Interviewer: The target is a DUF4375 domain-containing protein from Chitinophagaceae.

Target sequence: MPPRLHPVRSTYSVLAAHCRGENSSEAWADWALELMGAGYDSEHIVLLAGTTPPFNGFEMDRLTARALAEAGIDASDTEQVLREYAWYLAHRSLGGAMTYKEAVRRLSRGCSELDYPADLLAFYELNDIYDDPVLYGYREDELAARAESELCAWLQAFEAGTSA

Starting minibinder: MSEFESYEEVIAAIEQLREDALEEHGDSPEIRNYFDEVIGILEENPEEIEKLSGGLRGVLVLAVFAGWPPDAIIRALNFLKAQAQ

In silico complex, binder last:
Amino acid sequence: MPPRLHPVRSTYSVLAAHCRGENSSEAWADWALELMGAGYDSEHIVLLAGTTPPFNGFEMDRLTARALAEAGIDASDTEQVLREYAWYLAHRSLGGAMTYKEAVRRLSRGCSELDYPADLLAFYELNDIYDDPVLYGYREDELAARAESELCAWLQAFEAGTSA
Amino acid sequence: MSEFESYEEVIAAIEQLREDALEEHGDSPEIRNYFDEVIGILEENPEEIEKLSGGLRGVLVLAVFAGWPPDAIIRALNFLKAQAQ
């Protein structure tokens, strides 16, 4: 399934954190500020961008829900959110903005959270290998090459709509 | 377009926004107090990033709901975020 395109790329990260119950109030405020930089000026996006410590959890939950609605963002399908986050991680790492090790670690977590779907299993395995490359017989360059290959293959399949 | 490269550029931009706001909406203690507090911290204690960010976010909300372009405040907040890293 092709990912929804969000002009503010940090949206993928905040939605993943949202589905995980890991809402960082600072991350939401920063996300809203990024939306404002992209031209959003609706009431709750502005109010969210304007929040400061100490944060009230009830108020932040209200502001984020309303800001997402104003931006037209539906976060209710957890699997869609986490798979789009995986797409974002693959792009960031292949584009050089994130190390392959870090991307694999996060994709492995997503694999566990989605109950070990076949298309993400390679990242679960790769994460184990990154924990002890010598045990699995890998030099660093060999592991990076395999990680890149798996990320490329997964990304191509996902964008073509053939991922599980 | 232009990212701020120094605290001096940030201060100048926020001072200009203050003057524009006062000219457009008249001399208001609320407007003056919001801007002067932030400018004062920028001038004397620029390392207090959390306080500066909080003040600028308050000015951001004020600016948007008063109908002012928020661009300078957004750029200032991005500058502060870069300083904190």

Designer: Every structure and effect here is computed rather than measured, and comes from comparing the predicted interfaces of the designs.

Interviewer: The starting design is our reference. What happens with Ile74Trp, in the binder's fourth helix?

Designer: Predicted affinity decreases sharply. Ile74 lies against the target's Leu33, Met36 and Gly37, and with tryptophan there, no reliable bound arrangement emerges. Glycine has no side chain, so a neighbor can come very close to the target helix. A compact isoleucine suits that spacing, while the large, rigid indole probably holds the proteins apart.

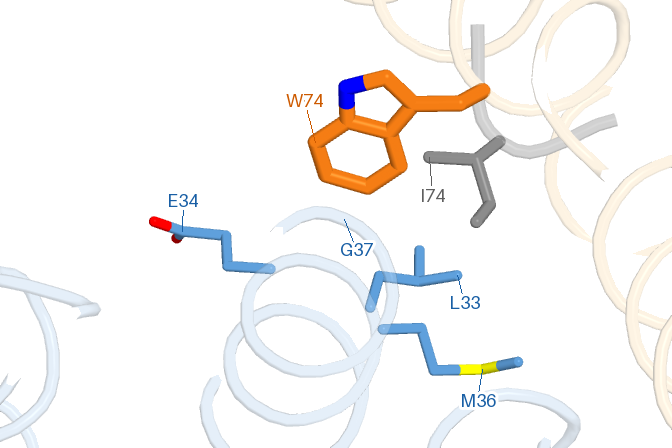
Ile74Trp beside target Leu33, Glu34, Met36 and Gly37, with the old side chain gray, the new one orange and target residues blue. In every panel, a dashed line is a polar contact in that particular model; a bond that most other predictions lack is treated as absent in the text.

Interviewer: What about Pro70Met, earlier in that helix?

Designer: Computed binding goes down a long way. The methionine still touches target Met36, as the proline does, but the binder's Phe65 loses its contacts with target Glu43 and Val46. Replacing a small, rigid ring with a long, flexible chain may shift how the binder sits, so keeping the local contact is not enough.

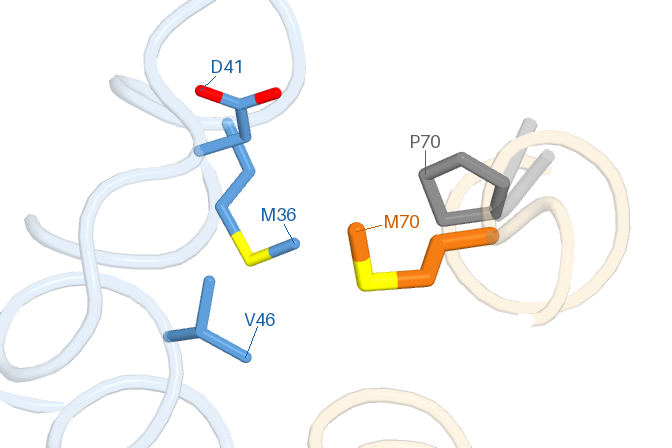
Pro70Met with target Met36, Asp41 and Val46.

Interviewer: And Trp68Met, in the loop before that helix?

Designer: Predicted affinity increases, and this variant becomes the reference. Neither tryptophan nor methionine makes a lasting contact with the target, so the contacts don't explain the gain. A slimmer hydrophobic side chain might let the loop settle more comfortably between the third and fourth helices, but that is a guess.

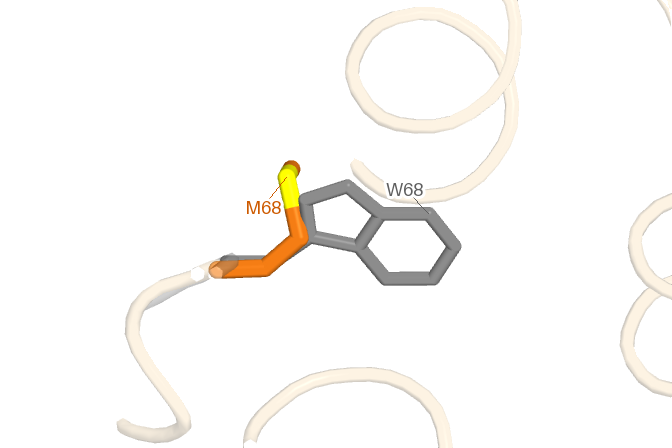
Trp68Met, with no target residue near enough to draw.

Interviewer: With Met68 in place, how does Leu60Glu in the third helix fare?

Designer: It brings a large decrease in predicted affinity. Leu60 rests on target Met36, one nonpolar side chain against another, whereas the glutamate variant has no dependable placement on the target. Burying a carboxylate against methionine would strip away its water without offering a countercharge, which is the likely problem.

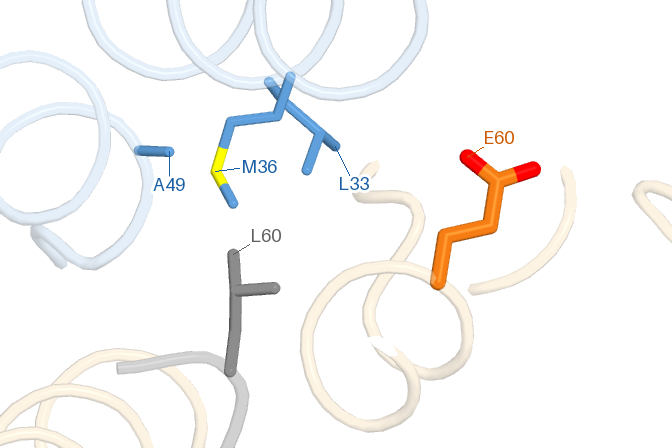
Leu60Glu near target Leu33, Met36 and Ala49, with the variant laid onto the earlier design's pose.

Interviewer: What does the pair Arg57Phe/Ile74Leu do?

Designer: Computed binding goes down. In the reference, Arg57 on the binder's third helix forms a salt bridge with target Asp30, donates a hydrogen bond to the backbone of Ala49, and lies along Gly50 and Thr52. The variant sits differently, and neither Phe57 nor Leu74 keeps a stable hold on the target. Phenylalanine cannot supply arginine's polar bonds, and leucine branches differently from isoleucine, so either swap could contribute.

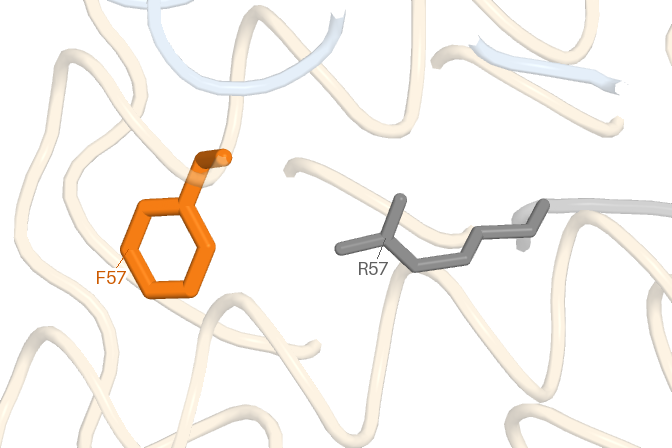
Arg57Phe, with the old binder laid onto the new pose and no target residue near enough to draw.

Interviewer: How about Gly54Ala/Val64Ser, both in the third helix?

Designer: With these, computed binding goes up, and both swaps join Met68 in the reference. Gly54 only grazes target Thr52, while alanine's methyl group settles against it. Alanine also favors a helix more than glycine does. Ser64 keeps the contact that valine makes with target Val46, despite being smaller and polar. The firmer Thr52 contact is a plausible reason for the gain, but the swaps arrive together and neither can take the credit alone.

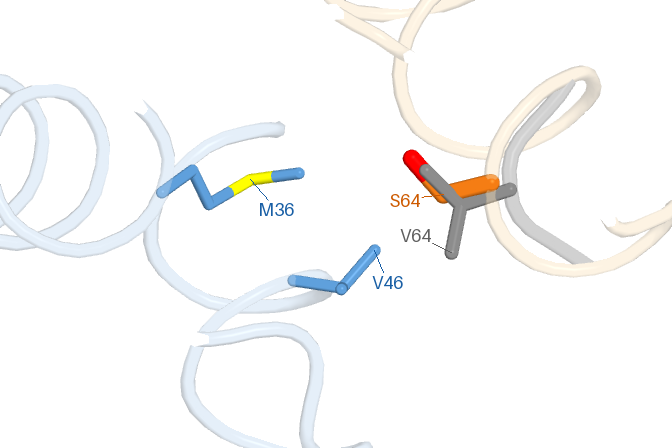
Val64Ser with target Met36 and Val46.

Interviewer: Staying on that helix, what comes of Val61Ala?

Designer: Predicted affinity decreases steeply. Val61 presses against target Val46, and the shorter alanine hardly reaches it. Losing valine's methyl branches probably leaves a gap in the hydrophobic packing. Positions 61 and 64 face the same target residue, yet a small side chain appears acceptable only at 64.

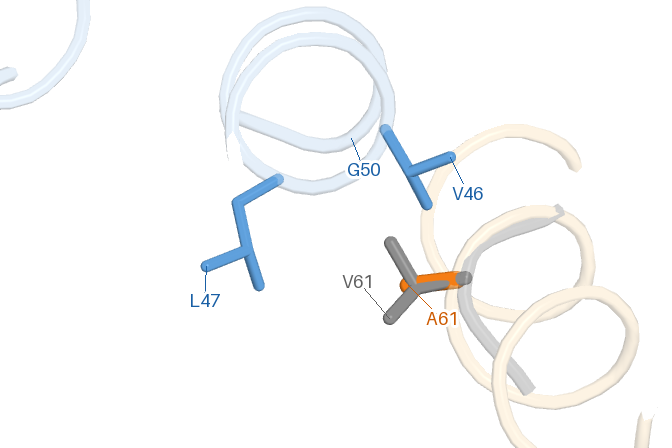
Val61Ala with target Val46, Leu47 and Gly50.

Interviewer: What about Asn33Ser/Asn45Arg, in the binder's second helix and the loop after it?

Designer: Computed binding goes down heavily. Neither asparagine has a persistent contact with the target, yet the variant finds no convincing way to dock. The contacts offer no explanation. An effect on the binder's own fold is possible, and this pair alone cannot show which swap matters.

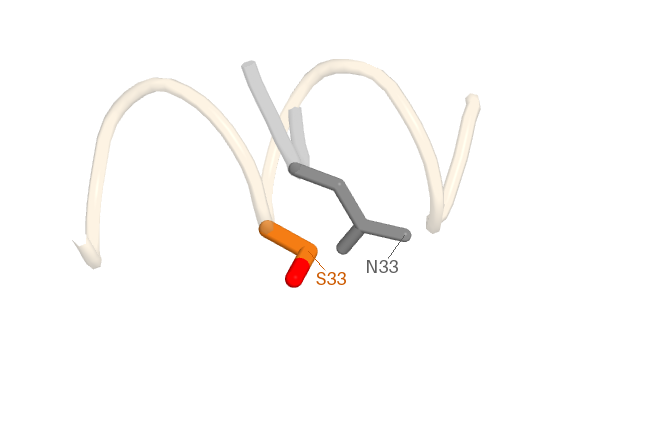
Asn33Ser, with the variant laid onto the earlier design's pose and no target residue near enough to draw.

Interviewer: And Glu50Asp, in the binder's third helix?

Designer: Predicted affinity stays about the same, so the reference keeps Glu50. The swap shortens the side chain while preserving its negative charge. Neither version engages the target steadily, which fits the lack of effect.

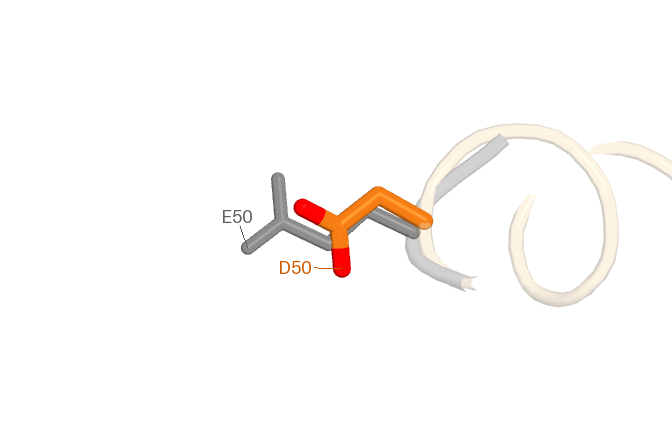
Glu50Asp, with no target residue within drawing range.

Interviewer: Over in the first helix, what does Leu17Met do?

Designer: It makes computed binding go down. Position 17 has no regular contact with the target as either leucine or methionine, so the interface gives no direct reason. Trading a branched side chain for a more flexible one might alter packing within the binder.

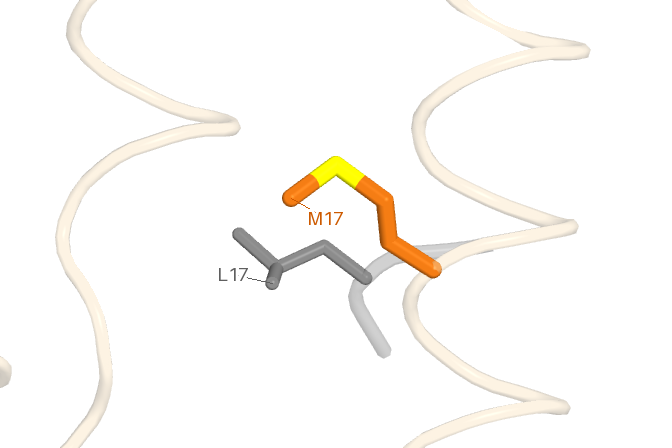
Leu17Met, with the old binder laid onto the new pose and no target residue close enough to show.

Interviewer: What happens with Asn33Ser by itself?

Designer: Computed binding is essentially unchanged, and the reference stays as it is. Serine, like asparagine, is small and polar and forms no steady target contact here. That suggests the large loss with Asn33Ser/Asn45Arg comes from the arginine, or from the two swaps acting together.

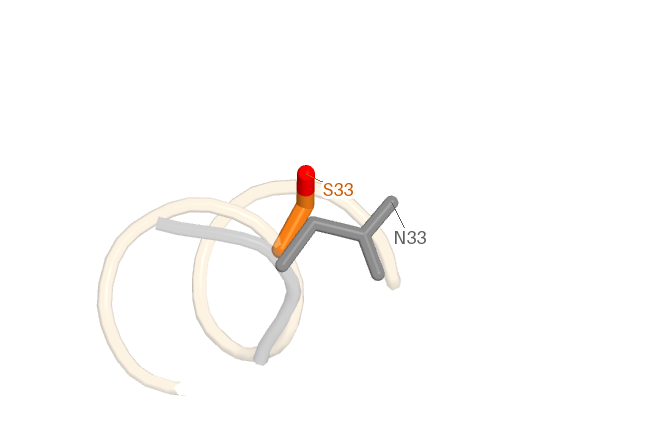
Asn33Ser, with no target residue near enough to draw.

Interviewer: How does Ile14Met/Ser28Asp compare?

Designer: Predicted affinity holds about level, and neither swap is kept. Position 14 in the first helix remains hydrophobic, while position 28 in the following loop gains a negative charge. Neither holds onto the target before or after, so the pair seems to leave the interface alone.

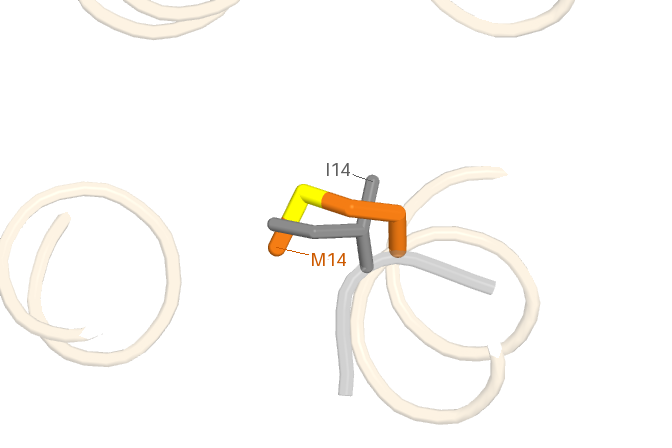
Ile14Met, with no target residue close enough to show.

Interviewer: And Leu17Met/Glu19Lys, both in the first helix?

Designer: There is no real change in computed binding, so the pair is not carried forward. Neither position makes a sustained target contact in either design. Since Leu17Met alone decreases predicted affinity, the charge reversal at 19 may offset it, though the contacts don't show how.

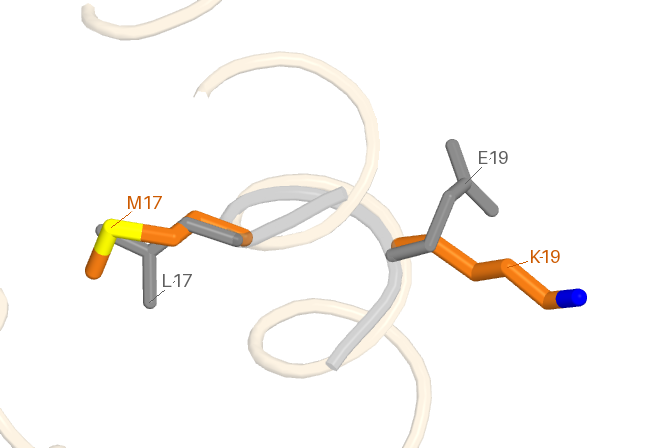
Leu17Met/Glu19Lys, with no target residue within drawing range.

Interviewer: What about Ile39Leu, in the second helix?

Designer: Predicted affinity barely moves, and Ile39 stays. The two side chains have the same size and similar hydrophobicity, and neither has a stable contact with the target. The binder seems to accommodate the different branching here.

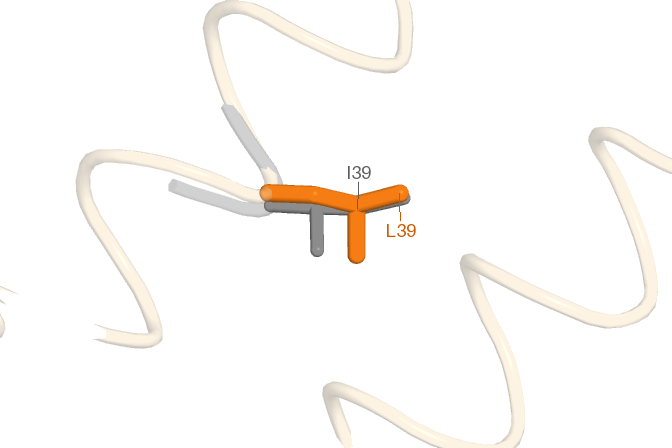
Ile39Leu, with no target residue near enough to draw.

Interviewer: Back on the third helix, what is the effect of Arg57Ala?

Designer: Computed binding goes down sharply. Alanine still touches target Gly50, but the salt bridge to Asp30, the hydrogen bond to the Ala49 backbone and the contact with Thr52 all disappear. This swap isolates the arginine's contribution. Its long chain and positively charged tip apparently tie the binder to an acidic side chain and a backbone carbonyl at once, which a methyl group cannot do.

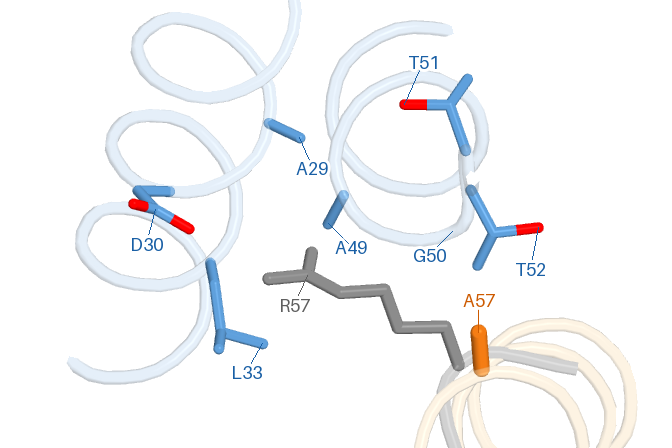
Arg57Ala with target Ala29, Asp30, Leu33, Ala49, Gly50, Thr51 and Thr52.

Interviewer: How does Met1Val/Pro70Glu turn out?

Designer: The decrease in predicted affinity is large, and the variant has no trustworthy bound position. Met1, at the binder's tip, has no lasting target contact, whereas Pro70 sits against target Met36. Glutamate would bring a charge to that nonpolar spot and remove proline's rigidity. Given the Pro70Met result, position 70 is the likelier cause, although the pair doesn't isolate it.

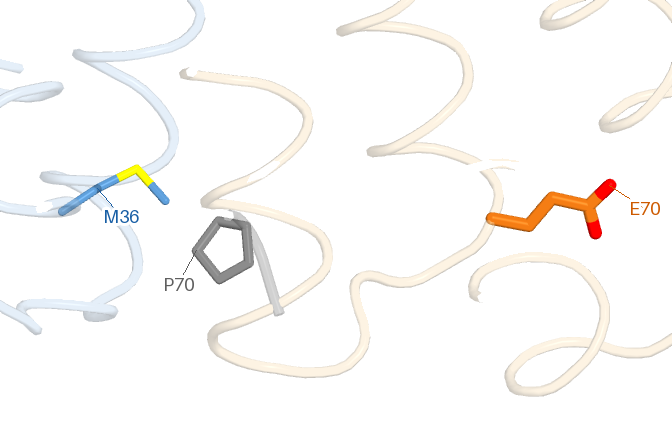
Pro70Glu beside target Met36, with the variant laid onto the earlier design's pose.

Interviewer: What about Arg57Ser/Ser64Trp?

Designer: Here computed binding goes far down. Ser57 retains only the contact with target Gly50, much as alanine does. Trp64 keeps the Val46 contact, reaches target Ser42 and Glu43, and forms a hydrogen bond to the backbone of Asp41. Meanwhile the binder's Phe65 loses Glu43 and Val46, perhaps crowded out by its bulky neighbor. Losing the arginine could account for the drop by itself, so tryptophan's own effect is uncertain, but its new contacts do not make up the loss.

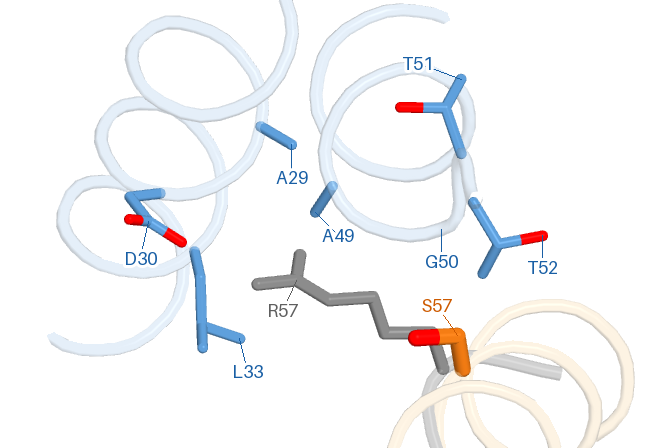
Arg57Ser with target Ala29, Asp30, Leu33, Ala49, Gly50, Thr51 and Thr52.

Interviewer: And Ile74Met, in the fourth helix?

Designer: Predicted affinity decreases, so Ile74 stays. In the current reference, isoleucine's steady contact is with target Met36. Methionine reaches Leu33 and Gly37 as well, but the binder's Leu60 loses its contact with target Ala49. The longer chain may nudge the binder out of place. As with tryptophan, being hydrophobic is not sufficient, and isoleucine's compact shape seems to matter.

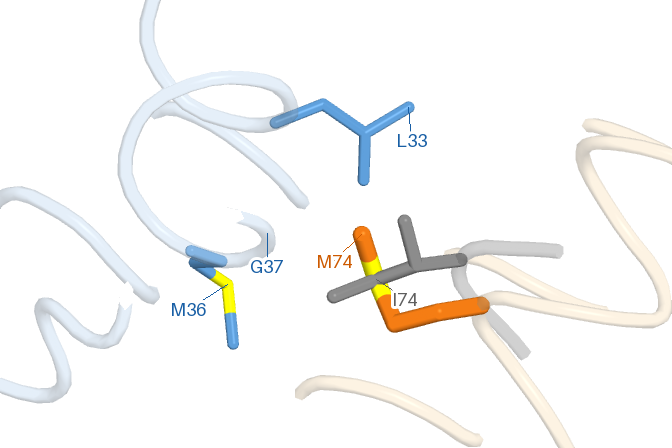
Ile74Met with target Leu33, Met36 and Gly37.

Interviewer: Which design comes out best overall?

Designer: The one carrying Gly54Ala/Val64Ser/Trp68Met. Its predicted affinity is higher than that of the starting design, and its interface is modelled with confidence.

Final sequence: MSEFESYEEVIAAIEQLREDALEEHGDSPEIRNYFDEVIGILEENPEEIEKLSAGLRGVLVLASFAGMPPDAIIRALNFLKAQAQ

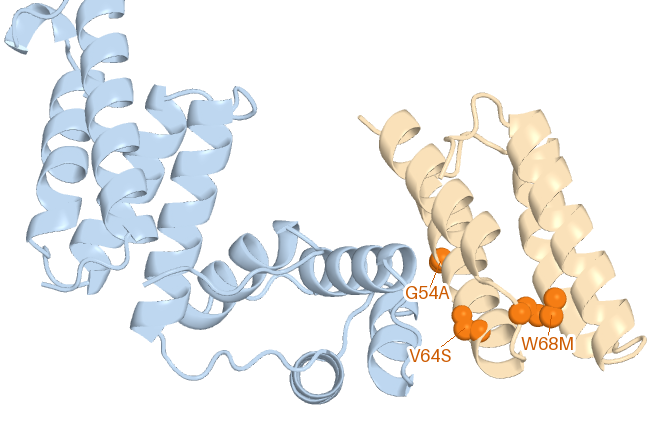
The whole final complex, with the target pale blue, the binder pale orange and the side chains that differ from the start as orange spheres.

Interviewer: What does this target want from a binder?

Designer: The predictions favor a closely fitted, mostly hydrophobic face on the binder's third and fourth helices, with arginine at 57 as a polar anchor to target Asp30 and the Ala49 backbone. Around target Met36, they favor nonpolar leucine at 60, rigid proline at 70 and compact isoleucine at 74. Binder Leu77 covers target Leu33, though no variant tests it.

At target Val46, the predictions favor valine's bulk at binder position 61, with Phe65 lying across target Glu43, Val46 and Leu47. Small side chains work as a pair at 54 and 64, with alanine against target Thr52 and serine against Val46. Methionine is preferred to tryptophan at 68, without any steady target contact.

The predictions argue against removing Arg57, shrinking Val61, placing a negative charge against target Met36, or putting longer side chains at 70 and 74. They also give little reason to chase extra contacts when those come at the expense of the packing that Leu60 and Phe65 already provide.